Client: The target is an MmcQ/YjbR family DNA-binding protein from Chloroflexota: MPESPRPTPRKKATPKPPTDPFERARLLCLAFPEVIERPSHGEPAFFVKGKLFVTFSVDHHHDGEEALWIKAAPGVQEMLIDDDPEHYYRPPYVGPSGGVAARMNRKAIPWEDIEALIRDAWMLAAPKRLVATLPPPDD

The starting minibinder is: SRLRRLFLRFFRRELREFPDQTDLRDAVEPPLDRGDSDELIDRAERWLDSHPEADPAVRRFVRNFVEALRIFRGR

Modelled complex:
Amino acid sequence: MPESPRPTPRKKATPKPPTDPFERARLLCLAFPEVIERPSHGEPAFFVKGKLFVTFSVDHHHDGEEALWIKAAPGVQEMLIDDDPEHYYRPPYVGPSGGVAARMNRKAIPWEDIEALIRDAWMLAAPKRLVATLPPPDD
Amino acid sequence: SRLRRLFLRFFRRELREFPDQTDLRDAVEPPLDRGDSDELIDRAERWLDSHPEADPAVRRFVRNFVEALRIFRGR
């Protein structure tokens, strides 16, 4: 017979994430090893070993959006837009090479997915030896 | 993860855009159906190695899929 399921641990008291979605995204980016924040074309951008993996877009004179532009593996942009076009779109500049935009000015921002996308972006940009130091996301 | 499951479902749909690729479907659908990412990558790479003269668009589709799946698998 299966053993009784272990009651789940009590919910941990964690600090509330920032209310500002860009500040929340900034903290997520900076949590990865060797991330440096610096401007790219006047917007905050995040690099690992000189490789860009996330840019903020708070100036939207081309698309009218406030968004994160996230480096993505091939096919992921199309998948996300197909699944959730309210939150994802193809940005200029990085979109043709596969980058995906995640809107920060919409209701119910899908933070669990965005955290995973930021992790994947870092993994795409980082050298393999640095990626190997990161614990697997598991499960 | 949620994104990995979503991506596998998306890949299965995109695979239907190549209906003449019976050998590719035969190779990849069983591990797709089982959600076995390691076997899926292995079979997709073997298909690429055994089909160097296949339509470049199909080859590009498979290479892109493997690249993305490796990211979801981890790293």

Consultant: All the structures and binding effects here are predicted by computer, not measured in a laboratory.

Client: The first round gives the binder histidine in place of Arg2, glutamate in place of Leu6 and methionine in place of Ile71. On the target, Arg2 forms salt bridges with Asp83 and Asp113, Leu6 rests against Met79 and Asp83, and Ile71 meets Asp120 and Leu124. What happens?

Consultant: Predicted affinity decreases, so the starting design remains the running best. His2 manages only a hydrogen bond to Asp113 and Glu6 grazes Met79, although Met71 adds contact with the target's Ala72 and Val76. Losing positive charge and adding negative charge near aspartates may hurt, but the mutations cannot be separated.

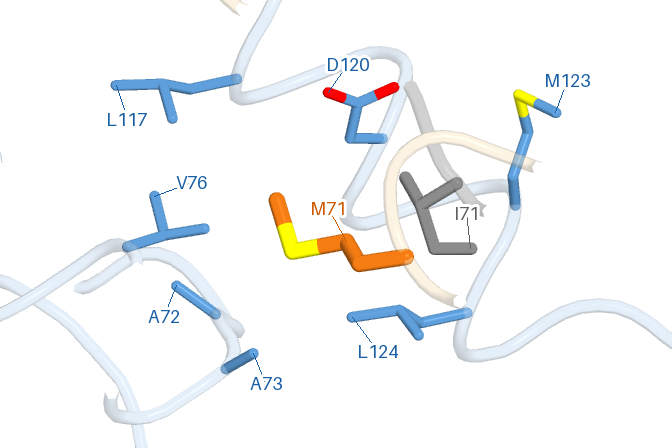
Methionine in place of Ile71 near the target's Val76, Asp120 and Leu124, with the old side chain gray, the new one orange and target residues blue. In every panel, a dashed line is a polar contact in that particular model; the text follows the consensus of the predictions, so the two can differ.

Client: What about alanine in place of the binder's Asp33, which has no lasting contact with the target?

Consultant: That is predicted to be neutral and is not kept. Alanine makes no lasting contact either, which probably explains it.

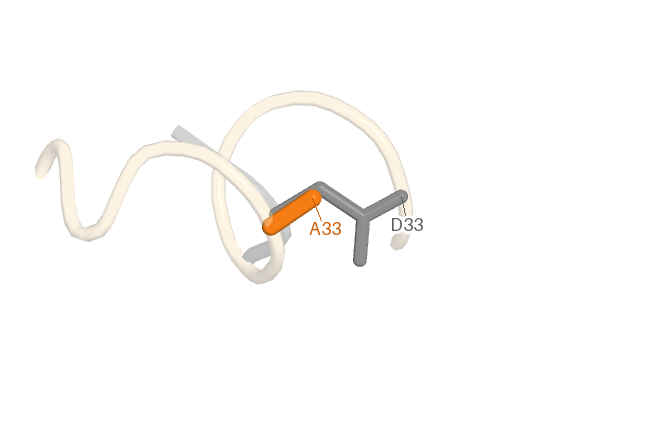
Alanine in place of Asp33, with no target residue close enough to draw.

Client: And asparagine in place of Phe10, whose ring lies against the target's Glu78 and Met79?

Consultant: The mutation is predicted to be deleterious. Asn10 only brushes Met79. A short polar side chain probably cannot cover the surface that the ring does.

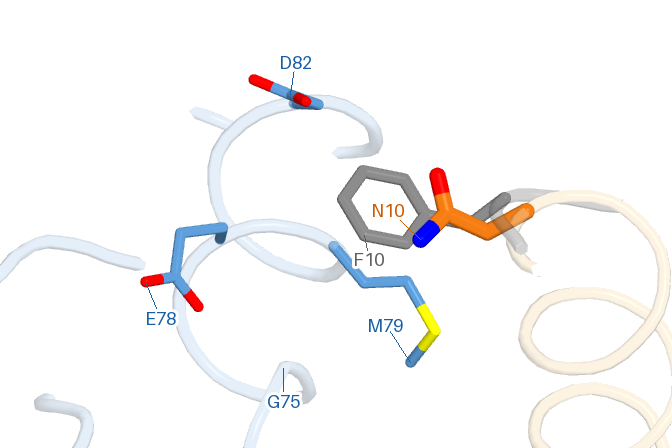
Asparagine in place of Phe10, beside the target's Glu78 and Met79.

Client: In the binder's fourth helix, Phe72 touches the target's Val76. How does tyrosine in place of Phe72 fare?

Consultant: Predicted affinity decreases. Tyr72 makes only faint contact with Val76 and the target's Asp120. The added hydroxyl may be awkward to accommodate here, though the contacts do not establish that.

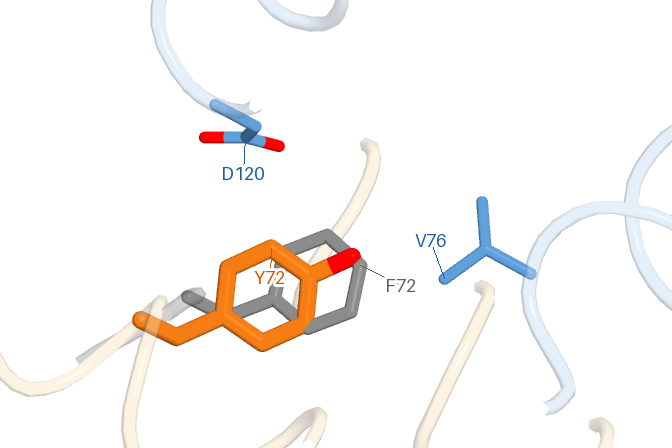
Tyrosine in place of Phe72, near the target's Val76 and Asp120.

Client: This round combines arginine in place of Phe10, histidine in place of Asn64 and glycine in place of Ile71. The originals touch the target at Glu78 and Met79, at Pro74, and at Asp120 and Leu124, respectively.

Consultant: Together they are predicted to be strongly deleterious, and no reliable bound arrangement emerges. Removing hydrophobic side chains from both contacting helices could be responsible, and glycine also tends to weaken a helix.

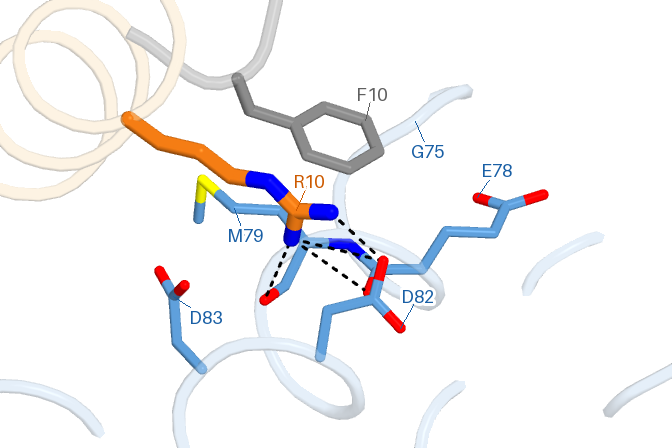
Arginine in place of Phe10, near the target's Glu78, Met79 and Asp82.

Client: Suppose we take tyrosine in place of Phe7, leucine in place of Phe10 and tyrosine in place of Phe72. Phe7 lies on the target's Gly75, Val76 and Met79, Phe10 on Glu78 and Met79, and Phe72 on Val76.

Consultant: Predicted affinity decreases sharply, and the binder's placement becomes uncertain. Tyr72 is already unfavorable alone, and altering the other rings may disturb the hydrophobic contact further.

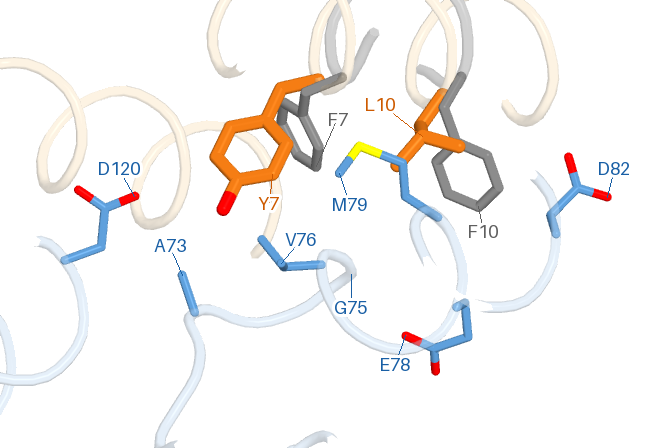
Leucine in place of Phe10 and tyrosine in place of Phe7, overlaid on the earlier design's pose near the target's Val76, Glu78 and Met79.

Client: What of methionine in place of Phe10, aspartate in place of Asn64 and serine in place of Gly74? Phe10 covers the target's Glu78 and Met79, Asn64 meets Pro74, and the binder's Gly74, in a loop, skims Met123.

Consultant: There is a large decrease in predicted affinity. Met10 keeps Met79 but loses Glu78, while the other contacts persist. The missing ring may matter, as may the loop's glycine, but neither is isolated here.

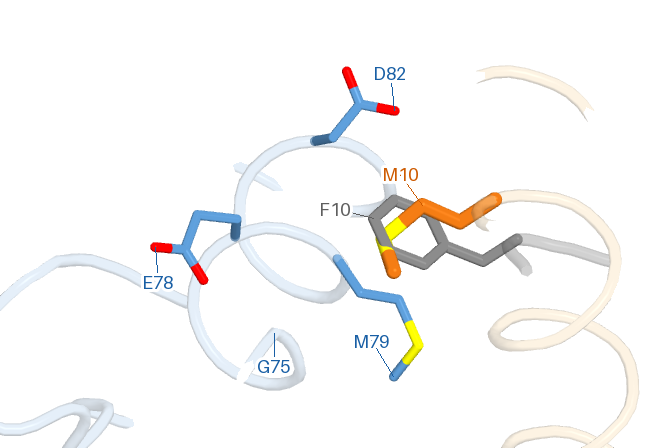
Methionine in place of Phe10, near the target's Glu78 and Met79.

Client: How about glutamate in place of Arg2 alone? The arginine pairs with the target's Asp83 and Asp113.

Consultant: It is predicted to be highly deleterious, leaving no dependable model of the complex. The charge reversal probably turns attraction to those aspartates into repulsion.

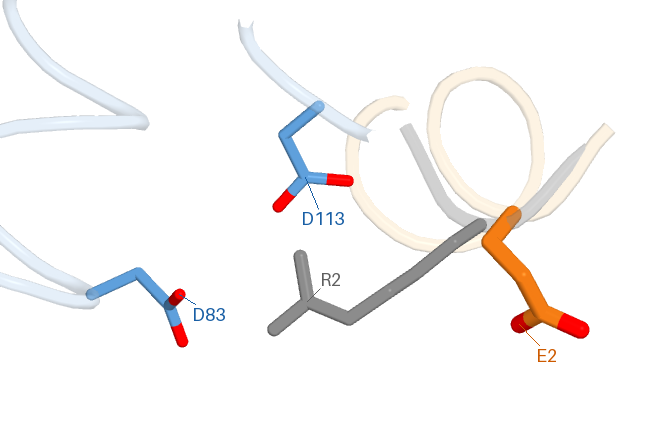
Glutamate in place of Arg2, overlaid on the earlier design's pose beside the target's Asp83 and Asp113.

Client: Next come valine in place of Leu3, valine in place of Asn64 and lysine in place of Ile71. Leu3 sits against the target's Asp113 and Leu117, Asn64 against Pro74, and Ile71 against Asp120 and Leu124.

Consultant: Predicted affinity decreases steeply, with no clear docking position. Valine has less reach than leucine and suits helices less well, and lysine brings charge toward Leu124. Any of the mutations could contribute.

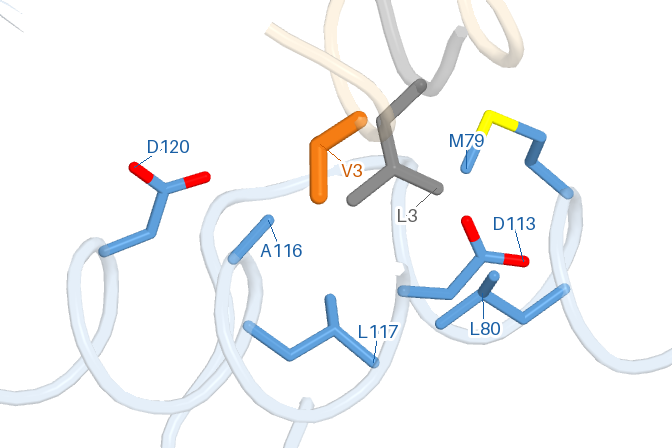
Valine in place of Leu3, near the target's Asp113, Ala116 and Leu117.

Client: And histidine in place of Leu6, which contacts the target's Met79 and Asp83?

Consultant: This one is predicted to be strongly deleterious. His6 keeps those contacts and hydrogen-bonds to Asp83, which loses its salt bridge to the binder's Arg2 and gains one to Arg13. The rigid ring may disrupt the local charge pairing, but the contacts hardly explain so large a loss.

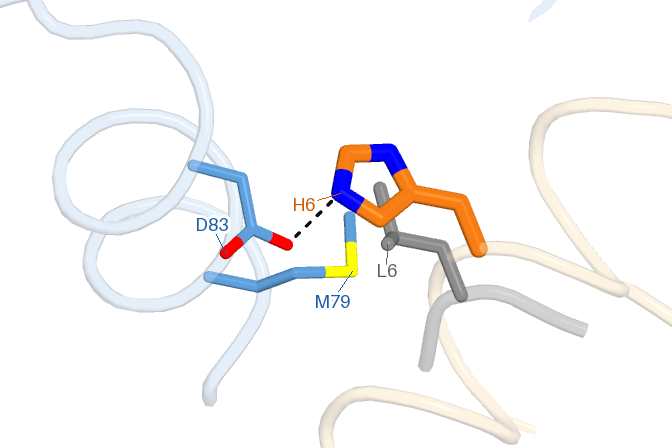
Histidine in place of Leu6, beside the target's Met79 and Asp83.

Client: What does tryptophan in place of Phe10 do at the target's Glu78 and Met79, where the phenyl ring rests?

Consultant: Predicted affinity is essentially unchanged, so Phe10 stays. Trp10 retains both contacts and adds the target's Gly75, while the binder's Ile71 reaches Met123. A larger aromatic ring seems to fit without offering an advantage.

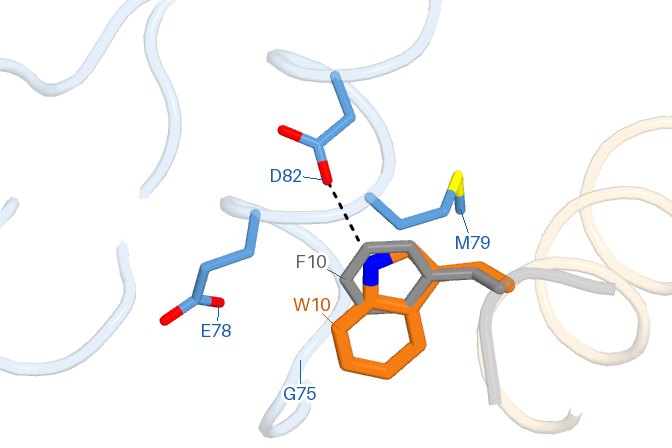
Tryptophan in place of Phe10, near the target's Gly75, Glu78 and Met79.

Client: Now take phenylalanine in place of Leu3, the residue against the target's Asp113 and Leu117.

Consultant: Predicted affinity decreases greatly, and the binder finds no convincing position. Both side chains are hydrophobic, so shape is the likely problem: the site may be too snug for a ring.

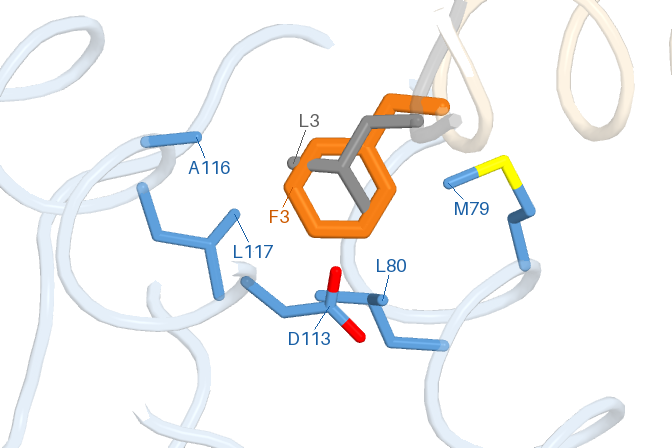
Phenylalanine in place of Leu3, near the target's Leu80, Asp113 and Leu117.

Client: How does glycine in place of Phe10 compare, given the ring's contact with the target's Glu78 and Met79?

Consultant: It is predicted to be severely deleterious, with no trustworthy bound structure. Glycine presumably leaves that patch uncovered and loosens the binder's first helix.

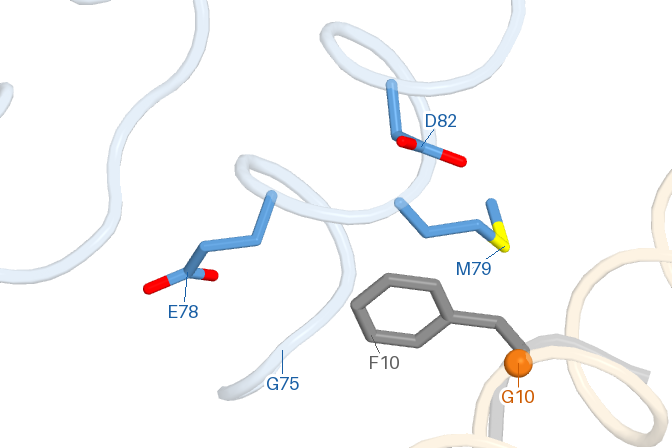
Glycine in place of Phe10, overlaid on the earlier design's pose near the target's Glu78 and Met79.

Client: What about asparagine in place of Arg2, the partner of the target's Asp83 and Asp113?

Consultant: A large decrease in affinity is predicted. Asn2 loses the salt bridges and only skims the target's Glu112 and Asp113. Since both neutral and negative replacements fare badly, this position seems to need a long, positive side chain.

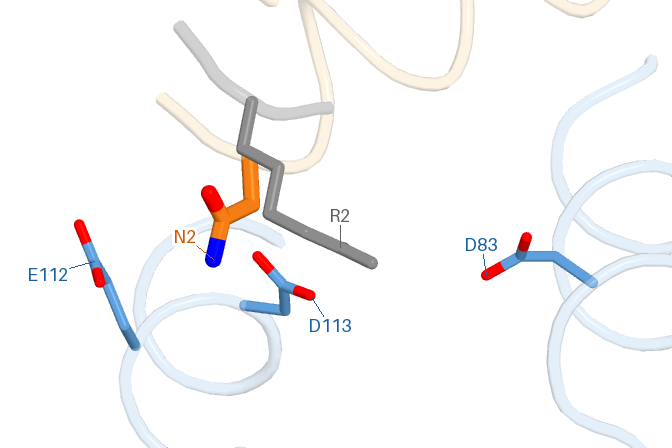
Asparagine in place of Arg2, near the target's Asp83, Glu112 and Asp113.

Client: And methionine in place of Phe72, which leans on the target's Val76?

Consultant: That is predicted to be beneficial, and it becomes the running best. Met72 only lightly touches the target's Val76, Asp120 and Pro137, and the binder's Leu3 loses contact with Asp113, so the contacts do not explain the gain. A flexible nonpolar chain may settle here more easily than either aromatic ring.

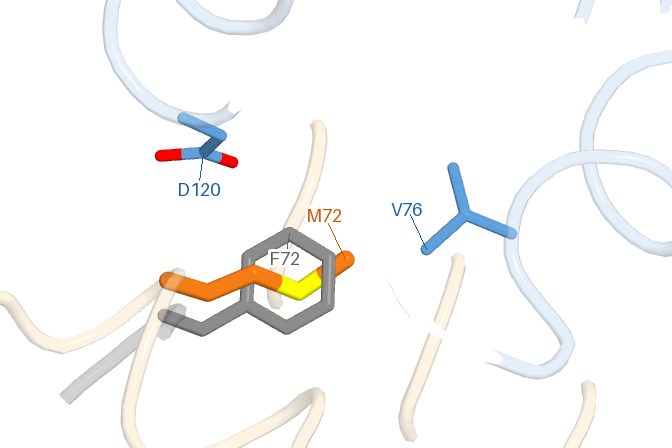
Methionine in place of Phe72, near the target's Val76 and Asp120.

Client: With Met72 carried forward, consider valine in place of Phe7, serine in place of Ala68 and isoleucine in place of Gly74. Phe7 covers the target's Gly75, Val76 and Met79, Ala68 brushes Ala73, Pro74 and Val76, and Gly74 grazes Met123 and Pro137.

Consultant: The combination is predicted to be strongly deleterious, and the modelled placement is unreliable. Shrinking Phe7 could leave a hydrophobic gap, though a polar serine or a bulkier loop might also hurt.

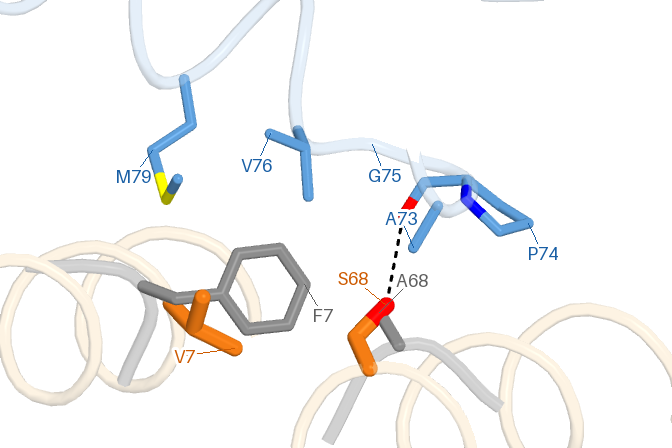
Valine in place of Phe7 and serine in place of Ala68, near the target's Pro74, Val76 and Met79.

Client: What about phenylalanine in place of Arg2, methionine in place of Leu6 and tyrosine in place of Phe7? In the running best, Arg2 pairs with the target's Asp113, Leu6 touches Met79 and Asp83, and Phe7 touches Gly75, Val76 and Met79.

Consultant: Predicted affinity decreases substantially. Met6 and Tyr7 preserve their contacts, and Tyr7 adds a hydrogen bond to the target's Pro74 backbone. However, Phe2 meets Asp113 without a salt bridge, and the binder's Glu14 approaches the similarly charged Glu78. Losing Arg2 is a plausible cause, given the earlier rounds.

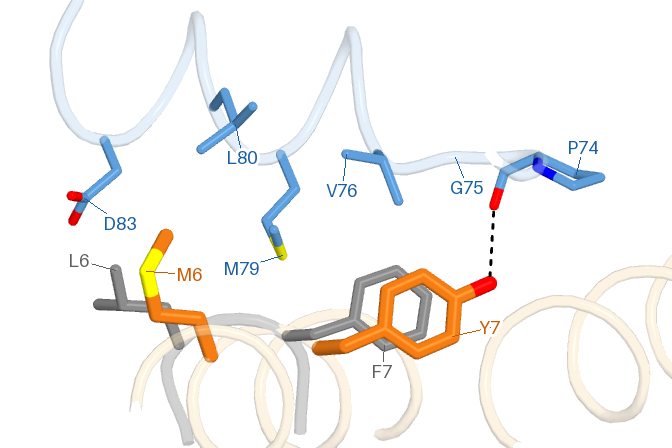
Tyrosine in place of Phe7 and methionine in place of Leu6, near the target's Pro74, Met79 and Asp83.

Client: Another round has lysine in place of Leu6, tyrosine in place of Phe10 and aspartate in place of Asn64. On the target, Leu6 contacts Met79 and Asp83, Phe10 contacts Glu78 and Met79, and Asn64 contacts Pro74.

Consultant: Predicted affinity increases, and all three join Met72 in the running best. Lys6 keeps leucine's contacts and adds salt bridges to Asp83 and Asp113. Tyr10 extends to the target's Asp82, and Asp64 stays on Pro74. Lysine plausibly suits the site by laying its hydrocarbon stem on methionine and its charge near aspartates, but no single mutation can take the credit.

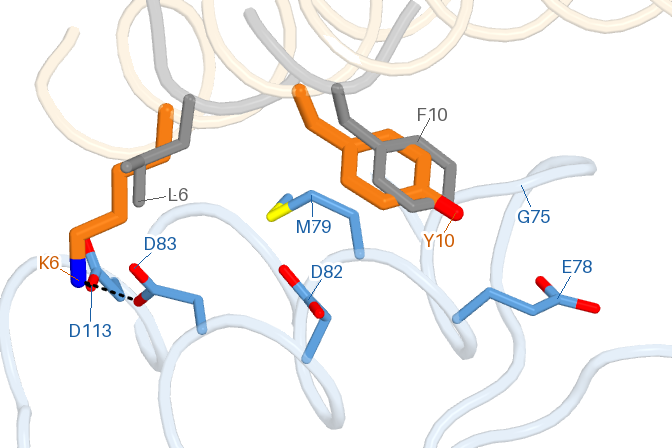
Tyrosine in place of Phe10 and lysine in place of Leu6, near the target's Met79, Asp82, Asp83 and Asp113.

Client: From there, what of valine in place of Ile71, which meets the target's Asp120 and Leu124?

Consultant: The mutation is predicted to be neutral, so Ile71 stays. Val71 holds the same contacts, suggesting that a slightly smaller branched side chain suffices.

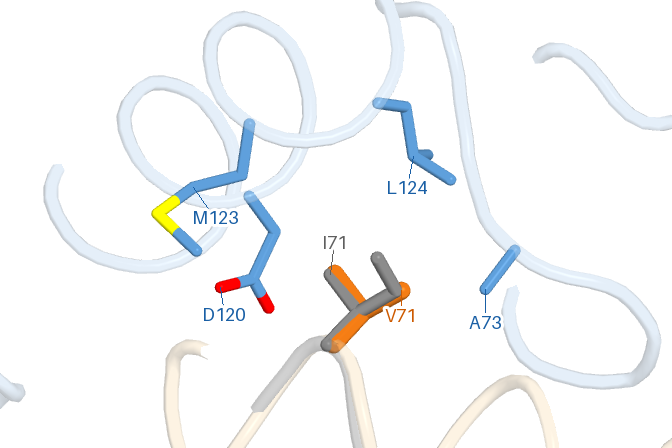
Valine in place of Ile71, near the target's Asp120 and Leu124.

Client: Which design is best overall?

Consultant: The one carrying Lys6, Tyr10, Asp64 and Met72. Its predicted affinity is far above the starting design's, and its interface is modelled with confidence: SRLRRKFLRYFRRELREFPDQTDLRDAVEPPLDRGDSDELIDRAERWLDSHPEADPAVRRFVRDFVEALRIMRGR

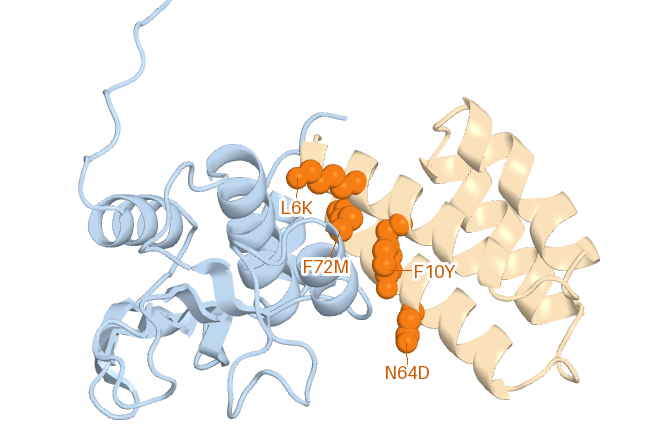
The final complex, with the target pale blue, the binder pale orange and the side chains that differ from the start as orange spheres.

Client: So what does this target want from a binder?

Consultant: The predictions favor hydrophobic contact bordered by positive charge, mostly from the binder's first helix. Leu3 fits against the target's Ala116 and Leu117, Phe7 covers Gly75, Val76 and Met79, and position 10 prefers an aromatic ring over Glu78 and Met79. Around them, Arg2 pairs with the target's Glu112 and Asp113, Lys6 with Asp83 and Asp113, Arg13 with Asp82, and Arg4 with Asp139, though those last two arginines are untested.

In the binder's fourth helix, Asp64 and Glu67 rest on the target's Pro74. Isoleucine or valine suits position 71 beside Leu124, and methionine is favored over phenylalanine at 72. The predictions argue against losing the positive charge at 2, and against phenylalanine at 3, histidine at 6, glycine or asparagine at 10, and tyrosine at 72.